Target, the adaptor protein ClpS from Kutzneria: MKQWQVVVHDDAVNFYAVVVDVLNRVGGLSYDNAIEAAKRIQETGMVAISSTSQHAAELTAVRLRGYGLDATIAWSKS
Starting binder, an antibody Fv (VH, then VL): VH: EVQLVESGGGLVQPGGSLRLSCAASGFTVRNSMIHWVRQAPGKGLEWVASIHEDWDIISYADSVKGRFTISADTSKNTAYLQMNSLRAEDTAVYYCARERSRAFDYWGQGTLVTVSS VL: DIQMTQSPSSLSASVGDRVTITCRASQSIDKALAWYQQKPGKAPKLLIYSASILQSGVPSRFSGSRSGTDFTLTISSLQPEDFATYYCQQSGQTSWTFGQGTKVEIK

Predicted starting complex, target first:
Amino acid sequence: MKQWQVVVHDDAVNFYAVVVDVLNRVGGLSYDNAIEAAKRIQETGMVAISSTSQHAAELTAVRLRGYGLDATIAWSKS
Amino acid sequence: EVQLVESGGGLVQPGGSLRLSCAASGFTVRNSMIHWVRQAPGKGLEWVASIHEDWDIISYADSVKGRFTISADTSKNTAYLQMNSLRAEDTAVYYCARERSRAFDYWGQGTLVTVSS
Amino acid sequence: DIQMTQSPSSLSASVGDRVTITCRASQSIDKALAWYQQKPGKAPKLLIYSASILQSGVPSRFSGSRSGTDFTLTISSLQPEDFATYYCQQSGQTSWTFGQGTKVEIK
Repeated sequence: MKQWQVVVHDDAVNFYAVVVDVLNRVGGLSYDNAIEAAKRIQETGMVAISSTSQHAAELTAVRLRGYGLDATIAWSKS
Repeated sequence: EVQLVESGGGLVQPGGSLRLSCAASGFTVRNSMIHWVRQAPGKGLEWVASIHEDWDIISYADSVKGRFTISADTSKNTAYLQMNSLRAEDTAVYYCARERSRAFDYWGQGTLVTVSS
Repeated sequence: DIQMTQSPSSLSASVGDRVTITCRASQSIDKALAWYQQKPGKAPKLLIYSASILQSGVPSRFSGSRSGTDFTLTISSLQPEDFATYYCQQSGQTSWTFGQGTKVEIK
């Protein structure tokens, strides 16, 4: 499935619990999904969160960056 | 023990084709962002292409779009760069590199591609 | 496209000198900047990521700083093994751009 993604990268600043909280409150993930996403960041250096459009992905990335996370967007075929 | 090993470089005529391989160990290619970066003799570094296989996120430098294709084979833990319609200006050492924290933390030792008549 | 302007293109220095290399981004890249060291015939080696964070195993004489779109790599006391070419690199979303390089030579 082709989708815009919000890509959240590992950083040297935010503790695991902060990453979970921001992904839950701002990233639109359930608490359990935010935990899994934060684990993925620790293990592989990044995680992708699907978005409905380029505009929605950009808005989410800007909001995540405002809370101190390193977020970018990408176009994915899956 | 993260390691990347490039192979497949060689001498090729203009207009020819070549396929480079980047065999990885100590980490999984399918869930990593892998890049190709080249360096012409005596020149600086130039990013070429990147792939994240699991998310099918692929990017190319303008200088290679339409001619080069990056791919991965998850069963072999290997990324590839298929280079078509080669030109003299593609002559370079080609490195593959892994991205972590928005930087390239591990690089292979490179493989030389020479495009010459 | 984001251009990275790196200066100087080369410099000569003695062991023990303080060396400073700069990169300027053509637009804001926040902290998405890395520094690499490359010795002749070798692959680049990551020194600094996120503008100022030292990569594991890199000596503490290396440091990075940021002021707006200006980024600086500093070697506080140059050692014989530090004679090399240094590159900055910005990380984009669909492209990655390196500075032109700075060759650090023995005076």

ClpS is a small adaptor that hands substrates to the ATP-dependent Clp protease. The sequence above may be one domain of it. The binder's heavy chain is called HC and its light chain LC, and residues are numbered sequentially along each chain as shown. Every structure and every effect on binding described here was computed from models, not measured, and should be read as a prediction.

The site combined several surfaces. Target strands offered a largely hydrophobic strip, with Val7, Met46, Val47, Ala48 and Ala74. Beside it lay polar and charged ground: Asp10 and Asp70 in loops, His9 and Thr72 on strands, and Thr44 and Arg65 in helices.

In the starting model, HC Trp55 in CDR-H2 covered Met46, Val47 and Ala48, while HC Ile57 rested against Ala74. HC Met33 in CDR-H1 also met Met46. In CDR-H3, HC Arg100 sat at Thr44 and HC Arg102 reached His9 and Asp70. The light chain lay across Ala12 through Tyr49 and Ile53, and LC Gln93 engaged Thr72 and Ile73. This starting design was the initial incumbent, the running best against which each mutant was compared.

## HC R102Y

This mutation fell in CDR-H3. The original Arg102 packed against target His9 and Asp70 and formed a salt bridge with Asp70, pairing its positive charge with the aspartate's negative one.

The mutant came out far behind in the prediction, and the incumbent stayed. The model gave no dependable placement for Tyr102, so its contacts could not be read. A likely reason is that tyrosine, being uncharged, could not replace the salt bridge to Asp70.

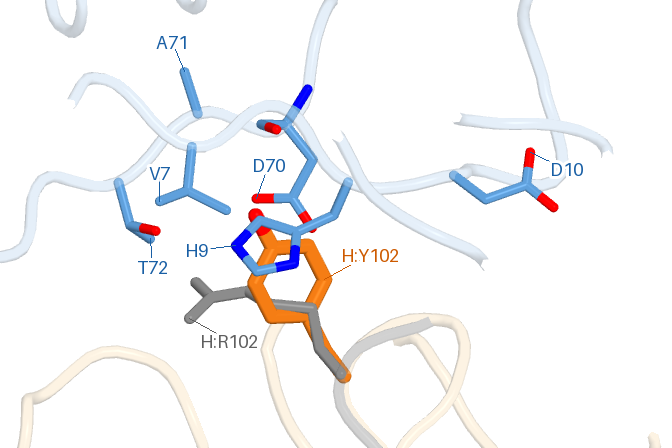
HC R102Y laid onto the earlier design's pose, with the old side chain in gray, the new one in orange and target residues including His9, Asp70 and Thr72 in blue. Only one of the repeated predictions is pictured each time, with dashes for its possible hydrogen bonds; only those that persist from model to model count as bonds in the text.

## HC W55L with LC Q93S

Trp55, in CDR-H2, covered target Met46, Val47 and Ala48, and its backbone hydrogen-bonded to Ser76. Gln93, in CDR-L3, packed on Thr72 and used its side chain to hydrogen-bond to the backbone of Ile73. The mutant carried a smaller residue at each position.

Predicted affinity was essentially unchanged, so the incumbent was kept. Leu55 still met Ala48 and kept the backbone bond to Ser76, but lost Met46 and Val47. Ser93 made no steady contact, and HC Arg102 no longer packed on Asp70. Leucine is hydrophobic but smaller than tryptophan, which probably explains its narrower coverage. Why these losses carried so little predicted cost is not clear from the contacts.

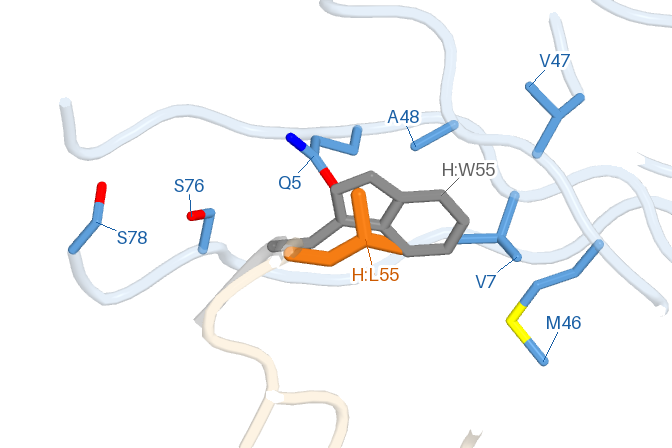
HC W55L beside target Met46, Val47, Ala48 and Ser76.

## HC R100Y with LC Y49I

Arg100, in CDR-H3, packed on target Thr44 and hydrogen-bonded through its side chain to that residue's backbone. On the other chain, Tyr49, a framework residue, packed on Ala12.

The mutant was predicted to impair binding severely, and the incumbent remained in place. Neither new residue was placed reliably, which leaves the new contacts unknown. The loss of arginine's long, charged side chain beside Thr44 may have contributed, but the paired mutations cannot be separated here.

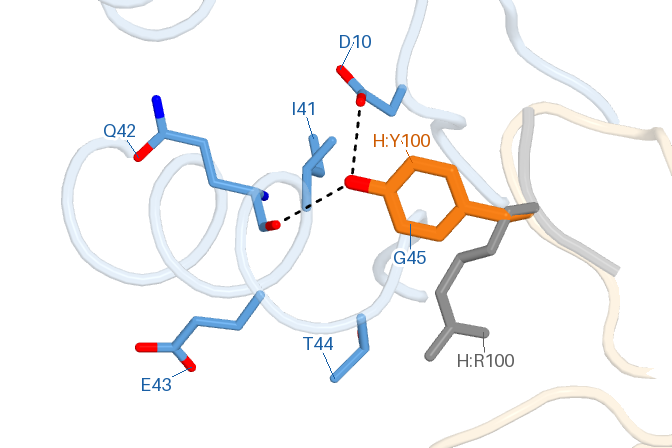
HC R100Y near target Asp10, Glu43, Thr44 and Gly45.

## HC W55L with LC S95T

Here Leu55 again replaced the tryptophan that covered target Met46, Val47 and Ala48 and made a backbone hydrogen bond to Ser76. Its partner this time was S95T in CDR-L3, where the original serine had no steady contact with the target.

In silico, the mutant performed about as well as the incumbent, which did not change. Leu55 kept Ala48 and the backbone bond to Ser76, again without Met46 or Val47. Thr95 remained out of steady contact. Elsewhere, HC Arg102 stopped packing on Asp70, and LC Gln93 lost both its packing on Thr72 and its bond to the backbone of Ile73. Leucine's smaller size again probably accounts for the reduced coverage at position 55; the level outcome despite the wider losses is unexplained.

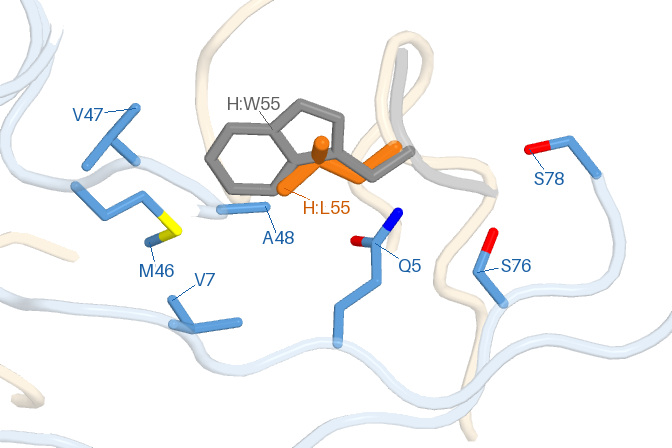
HC W55L, from the mutant that also carried LC S95T, beside target Met46, Val47, Ala48 and Ser76.

## HC S101R with HC R102K

These neighbors both sit in CDR-H3. Ser101 made only slight contact with target Asp10, whereas Arg102 packed on His9 and Asp70 and held the salt bridge to Asp70.

Binding was predicted to diminish greatly, and the incumbent was retained. Neither Arg101 nor Lys102 had a trustworthy position in the model. Lysine keeps the positive charge but not arginine's larger, flat head group, so charge alone may not be enough at position 102. The bulky arginine next door could equally have caused the trouble.

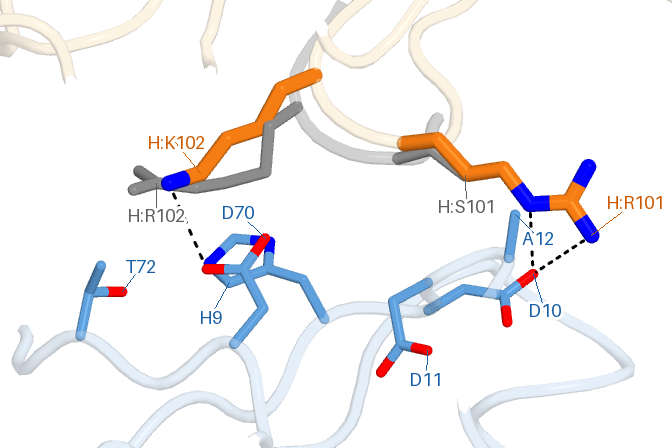
HC S101R and R102K near target His9, Asp10, Asp70 and Thr72.

## LC I53T

Ile53 lies in CDR-L2, where it packed on target Ala12. The mutation exchanged a hydrophobic side chain for a smaller one bearing a hydroxyl group.

The mutant neither outperformed nor underperformed the incumbent in silico to any meaningful degree, and the incumbent stood. Thr53 still packed on Ala12. Because alanine presents only a small side chain, the contact probably places modest demands on its partner.

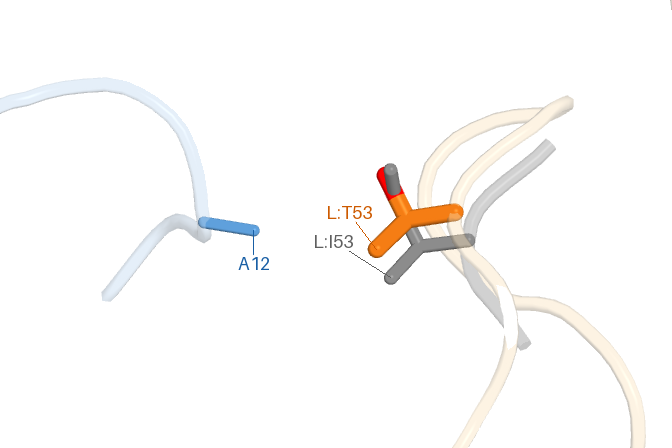
LC I53T against target Ala12.

## LC I53R

The same CDR-L2 position, where Ile53 packed on target Ala12, now received a long, positively charged side chain.

Predicted binding again held level, leaving the incumbent as it was. Arg53 packed on Ala12 too, and no salt bridge appeared. With no charged partner engaged, the added charge probably had little to contribute.

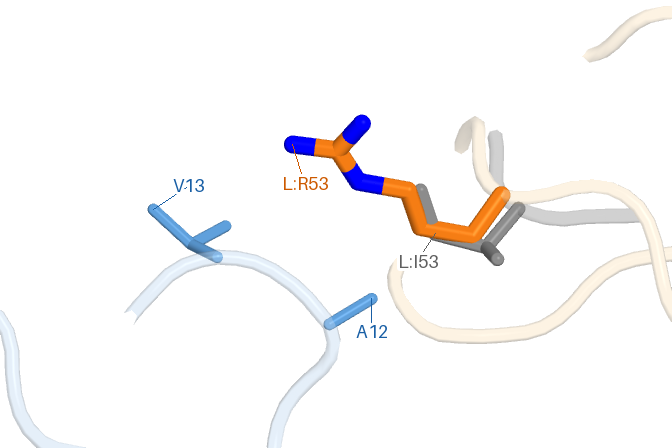
LC I53R beside target Ala12 and Val13.

## HC N31V with LC D30E

Asn31, in CDR-H1, packed on target Thr44. Asp30, in CDR-L1, had no steady contact with the target. One mutation replaced a polar side chain with a hydrophobic one, and the other lengthened an acidic side chain while keeping its charge.

The mutant was predicted to improve binding, and both mutations were carried forward in a new incumbent. Val31 still packed on Thr44, while Glu30 formed a salt bridge with target Arg65. Glutamate's extra length probably let its negative charge reach the arginine. That is the clearest gain in the contacts, but the mutations came together and their shares of the improvement are unknown.

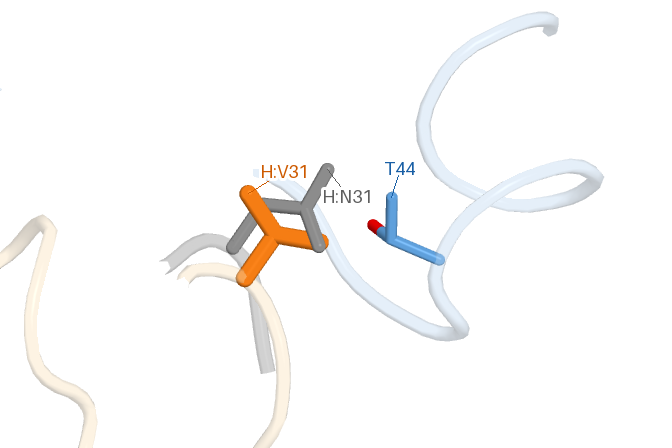
HC N31V against target Thr44.

## HC R102P with LC I53Q

In the new incumbent, HC Arg102 packed on target His9, Asp70 and Thr72 and kept its salt bridge to Asp70. LC Ile53 now only grazed Ala12. The mutant placed proline at the first position and glutamine at the second.

It underperformed by a wide margin in silico, and the incumbent held. The model could not settle either Pro102 or Gln53. Proline has no charge with which to pair with Asp70, a plausible source of the loss, though the mutant does not isolate it from I53Q.

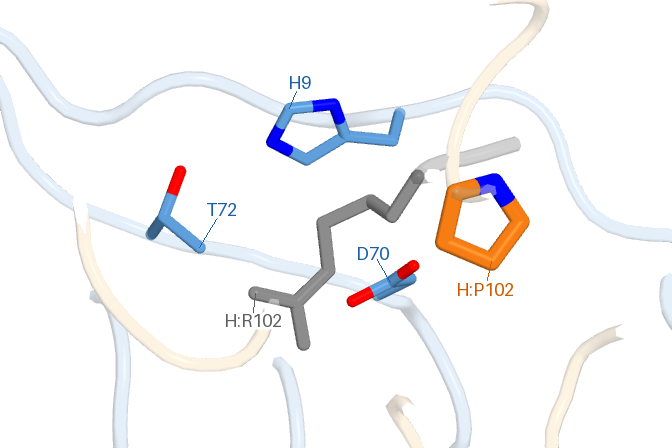
HC R102P laid onto the earlier design's pose, with target His9, Asp70 and Thr72.

## HC I57V

Ile57, in CDR-H2, packed on target Ala74 and Ser76. Valine is also hydrophobic, but slightly smaller.

The mutant was predicted to bind about as well as the incumbent, which was kept. Val57 held on to Ser76 but no longer packed on Ala74, while HC Trp55 gained packing on Ser76. Valine's smaller size probably explains the lost contact, and the neighboring gain may have offset it.

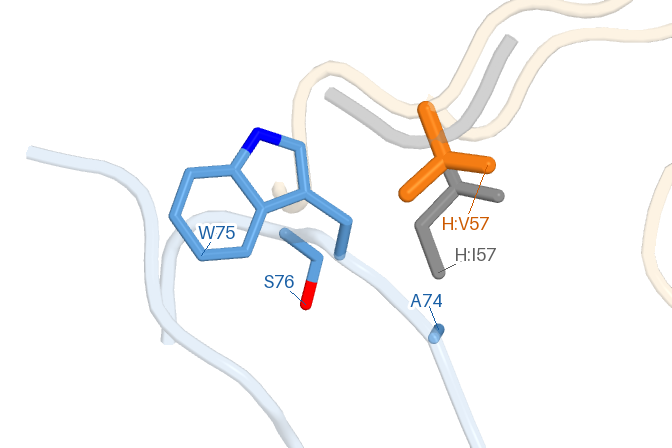
HC I57V near target Ala74, Trp75 and Ser76.

## HC H52Q with HC R102H

His52, in CDR-H2, lightly touched target Met46. Arg102 packed on His9, Asp70 and Thr72 and made the salt bridge to Asp70. In the mutant, glutamine took position 52 and histidine position 102.

Predicted affinity was much lower, so neither mutation was kept. Gln52 packed on Met46, and the binder's His102 still met target His9 and Asp70. However, it had a hydrogen bond to Asp70 in place of the salt bridge, and it lost Thr72. HC Arg100 meanwhile gained a salt bridge with Asp10 and a side-chain bond to the backbone of Gln42. Histidine is smaller than arginine and more weakly basic, so it was probably a poorer partner for Asp70, although H52Q may also have played a part.

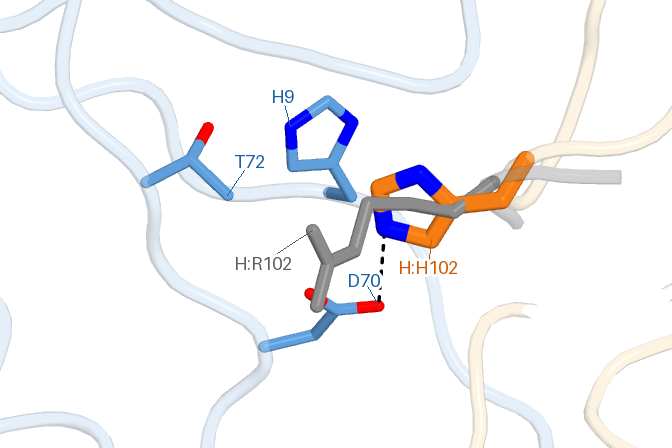
HC R102H near target His9, Asp70 and Thr72.

## HC W55Y with HC R102Y

In this incumbent, Trp55 packed on target Val7, Met46, Val47 and Ala48 and shared a backbone-to-backbone hydrogen bond with Lys77. Arg102 kept its packing on His9, Asp70 and Thr72 and its salt bridge to Asp70. Tyrosine replaced both.

The mutant fell far behind in the prediction, and the incumbent was unchanged. Neither tyrosine could be placed dependably. Losing the positive charge opposite Asp70 is a reasonable suspect, but this mutant alone cannot say which mutation did the damage.

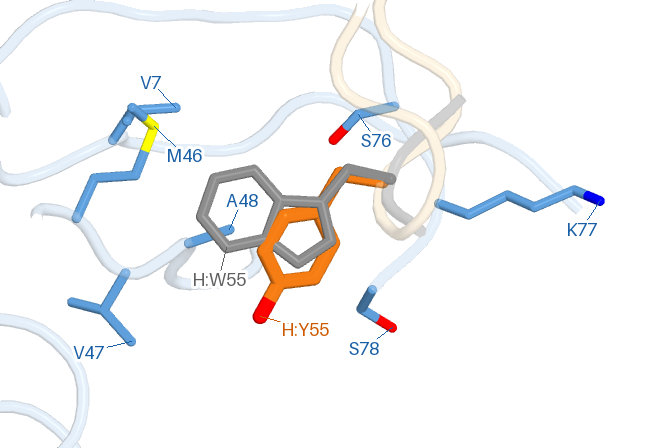
HC W55Y laid onto the earlier design's pose, with target Met46, Val47, Ala48 and Lys77.

## HC W55Y

Now the CDR-H2 mutation stood alone, with Arg102 intact. The tryptophan it replaced covered target Val7, Met46, Val47 and Ala48 and shared the backbone-to-backbone bond with Lys77.

The mutant came out ahead in the prediction and became the new incumbent. Tyr55 still packed on Met46, Val47 and Ala48, gave up Val7 and added Ser78. Its side chain hydrogen-bonded to the backbone of Ala48, and the bond with Lys77 remained. Tyrosine probably suited this spot because it joins an aromatic ring to a polar hydroxyl. The result also points to R102Y as the source of the loss when the two tyrosines were paired.

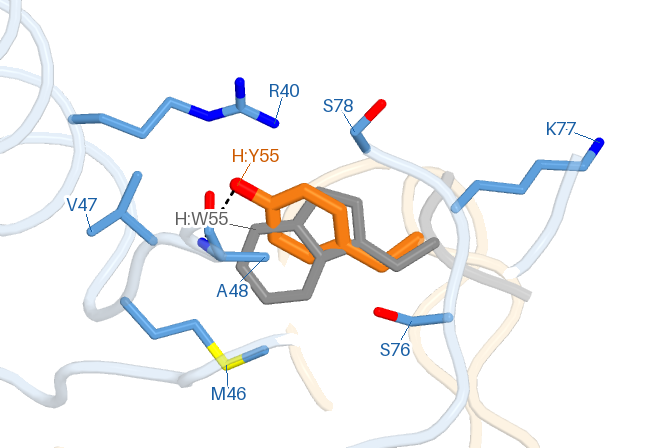
HC W55Y beside target Arg40, Met46, Val47, Ala48 and Ser78.

## HC M33W with HC H52F

Both Met33 in CDR-H1 and His52 in CDR-H2 packed on target Met46. The mutations put a large aromatic residue at each position.

The mutant was predicted to bind less well, a plain loss, and the incumbent remained. Trp33 reached Val7, His9 and Met46, and Phe52 packed on Met46, so direct contact had not shrunk. Around them, HC Tyr55 exchanged its backbone bond with Lys77 for one to Ser76. HC Asp56 lost its backbone bond and packing at Lys2 but gained bonds to Lys77 and Ser78. The added bulk may have shifted this neighborhood, but the contacts do not explain the loss.

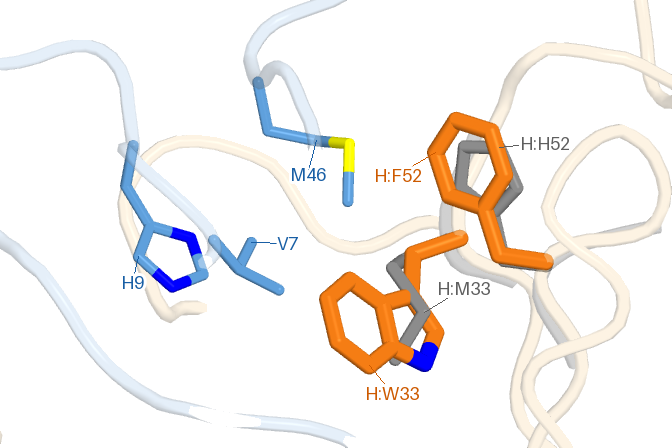
HC M33W and H52F near target Val7, His9 and Met46.

## HC I57T with HC R100E

Ile57 packed on target Ala74 and Ser76. Arg100 packed on Thr44 and Gly45 and hydrogen-bonded through its side chain to the backbone of Thr44. Threonine and glutamate replaced them.

Binding was predicted to be severely impaired, and the incumbent was retained. No reliable position emerged for either new side chain. Glutamate reversed the charge at position 100, a likely handicap where arginine had served, but I57T was not tested apart from it.

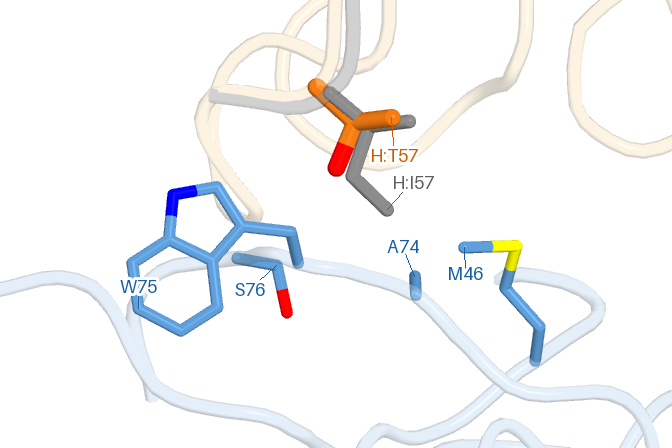
HC I57T laid onto the earlier design's pose, with target Met46, Ala74 and Ser76.

## HC E99Q with LC Y49L

Glu99, in CDR-H3, only brushed target His9, while the framework residue Tyr49 packed on Ala12. Glutamine removed a negative charge, and leucine replaced an aromatic ring with a smaller aliphatic group.

The mutant outperformed the incumbent in silico and took its place, with both mutations carried forward. Gln99 still brushed His9, and Leu49 touched Ala12 only lightly. The gains lay elsewhere. HC Tyr55 formed a hydrogen bond to Arg40, and HC Ser101 made a backbone hydrogen bond and another hydrogen bond to Asp10, replacing its earlier side-chain bond to that residue's backbone. Removing a negative charge from a loop that faces target aspartates may have helped, but the share owed to each mutation is unresolved.

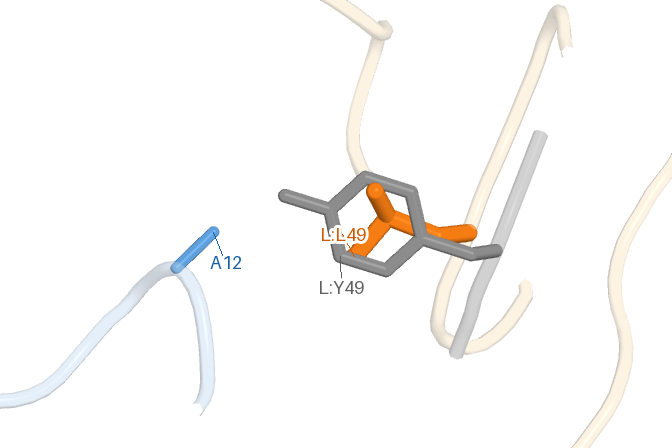
LC Y49L beside target Ala12.

## HC R100I

Position 100 changed alone here. Arg100 packed on target Thr44 and Gly45, and isoleucine replaced its long, charged chain with a shorter hydrophobic one.

The mutant was predicted to diminish binding greatly, and the incumbent stayed. Ile100 lost Thr44 and Gly45 and only skimmed Asp10. HC Ser101 also returned to a side-chain bond to the backbone of Asp10, losing its other bonds to that residue. Isoleucine probably lacked the length and charge that suited arginine to this place.

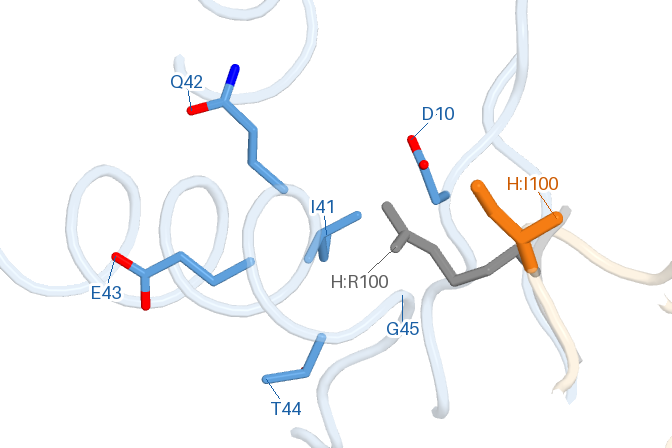
HC R100I near target Asp10, Glu43, Thr44 and Gly45.

## HC R100Y with LC Q93V

Arg100 still packed on target Thr44 and Gly45. LC Gln93 packed on Thr72 and Ile73, with a side-chain hydrogen bond to the backbone of Ile73.

Predicted affinity was far lower, and neither mutation was adopted. Tyr100 lightly touched Asp10 and Asp11 but not Thr44 or Gly45, and Val93 made no steady contact. HC Tyr55 lost its bond to Arg40, and HC Ser101 again fell back to a side-chain bond to the backbone of Asp10. Valine cannot hydrogen-bond through its side chain, which probably explains the lost bond to Ile73. How much of the overall decline belongs to each mutation remains open.

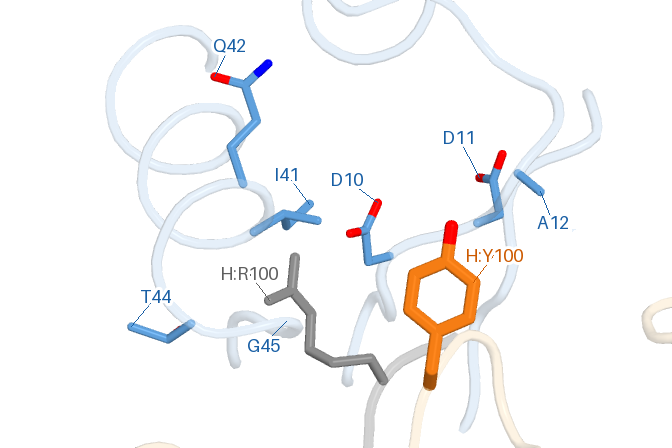
HC R100Y near target Asp10, Asp11, Thr44 and Gly45.

## The final design

The overall best was the incumbent carrying N31V, W55Y and E99Q in HC, with D30E and Y49L in LC. It was predicted to bind far better than the starting design, and its modeled interface was confident.

Final binder (VH, then VL): VH: EVQLVESGGGLVQPGGSLRLSCAASGFTVRVSMIHWVRQAPGKGLEWVASIHEDYDIISYADSVKGRFTISADTSKNTAYLQMNSLRAEDTAVYYCARQRSRAFDYWGQGTLVTVSS VL: DIQMTQSPSSLSASVGDRVTITCRASQSIEKALAWYQQKPGKAPKLLILSASILQSGVPSRFSGSRSGTDFTLTISSLQPEDFATYYCQQSGQTSWTFGQGTKVEIK

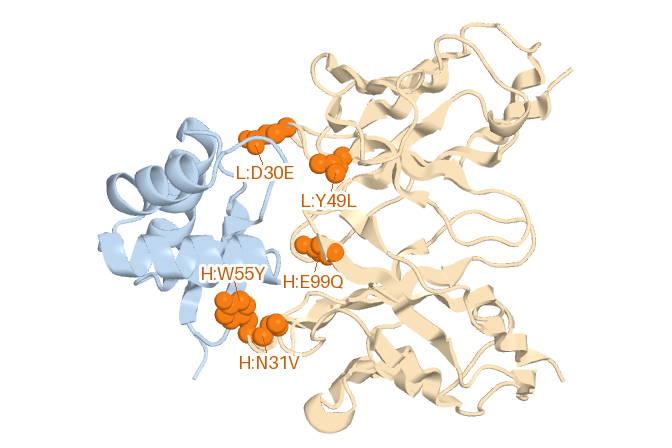
The whole final complex, with the target in pale blue, the binder in pale orange and the side chains that differ from the start as orange spheres.

## What this target wants from a binder

The predictions most strongly favor arginine at HC 102, where it packs on target His9, Asp70 and Thr72 and pairs with Asp70. Tyrosine alone was far worse. Lysine, proline and histidine also appeared in much weaker mutants, though each had a partner mutation. Arginine is likewise favored at HC 100, against Thr44 and Gly45: isoleucine alone was far worse, and tyrosine and glutamate fared badly in combinations.

At HC 55, an aromatic residue with a hydroxyl is favored. Tyrosine covers Met46, Val47 and Ala48 and adds polar bonds, whereas leucine, seen only in pairs, brought no gain. HC 57 favors a hydrophobic side chain against Ala74 and Ser76. Valine was tolerated, while threonine was seen only beside a damaging charge reversal. Large aromatics at HC 33 and 52 together are best avoided, although neither was judged alone.

On the light chain, glutamate at 30 offers a salt bridge to Arg65, and valine at HC 31 accompanied that gain without being separated from it. Position 53 beside Ala12 is permissive: threonine and arginine both held level. Glutamine at LC 93 makes useful-looking contacts with Thr72 and Ile73, but the one mutant with serine there, paired with W55L, showed no clear cost. Glutamine at HC 99 and leucine at LC 49 are favored as a pair, with their separate merits unknown.

In short, the predictions favor keeping both CDR-H3 arginines, placing tyrosine over the Met46 to Ala48 strand, and using acidic reach toward Arg65. They advise against giving up positive charge at HC 100 or 102.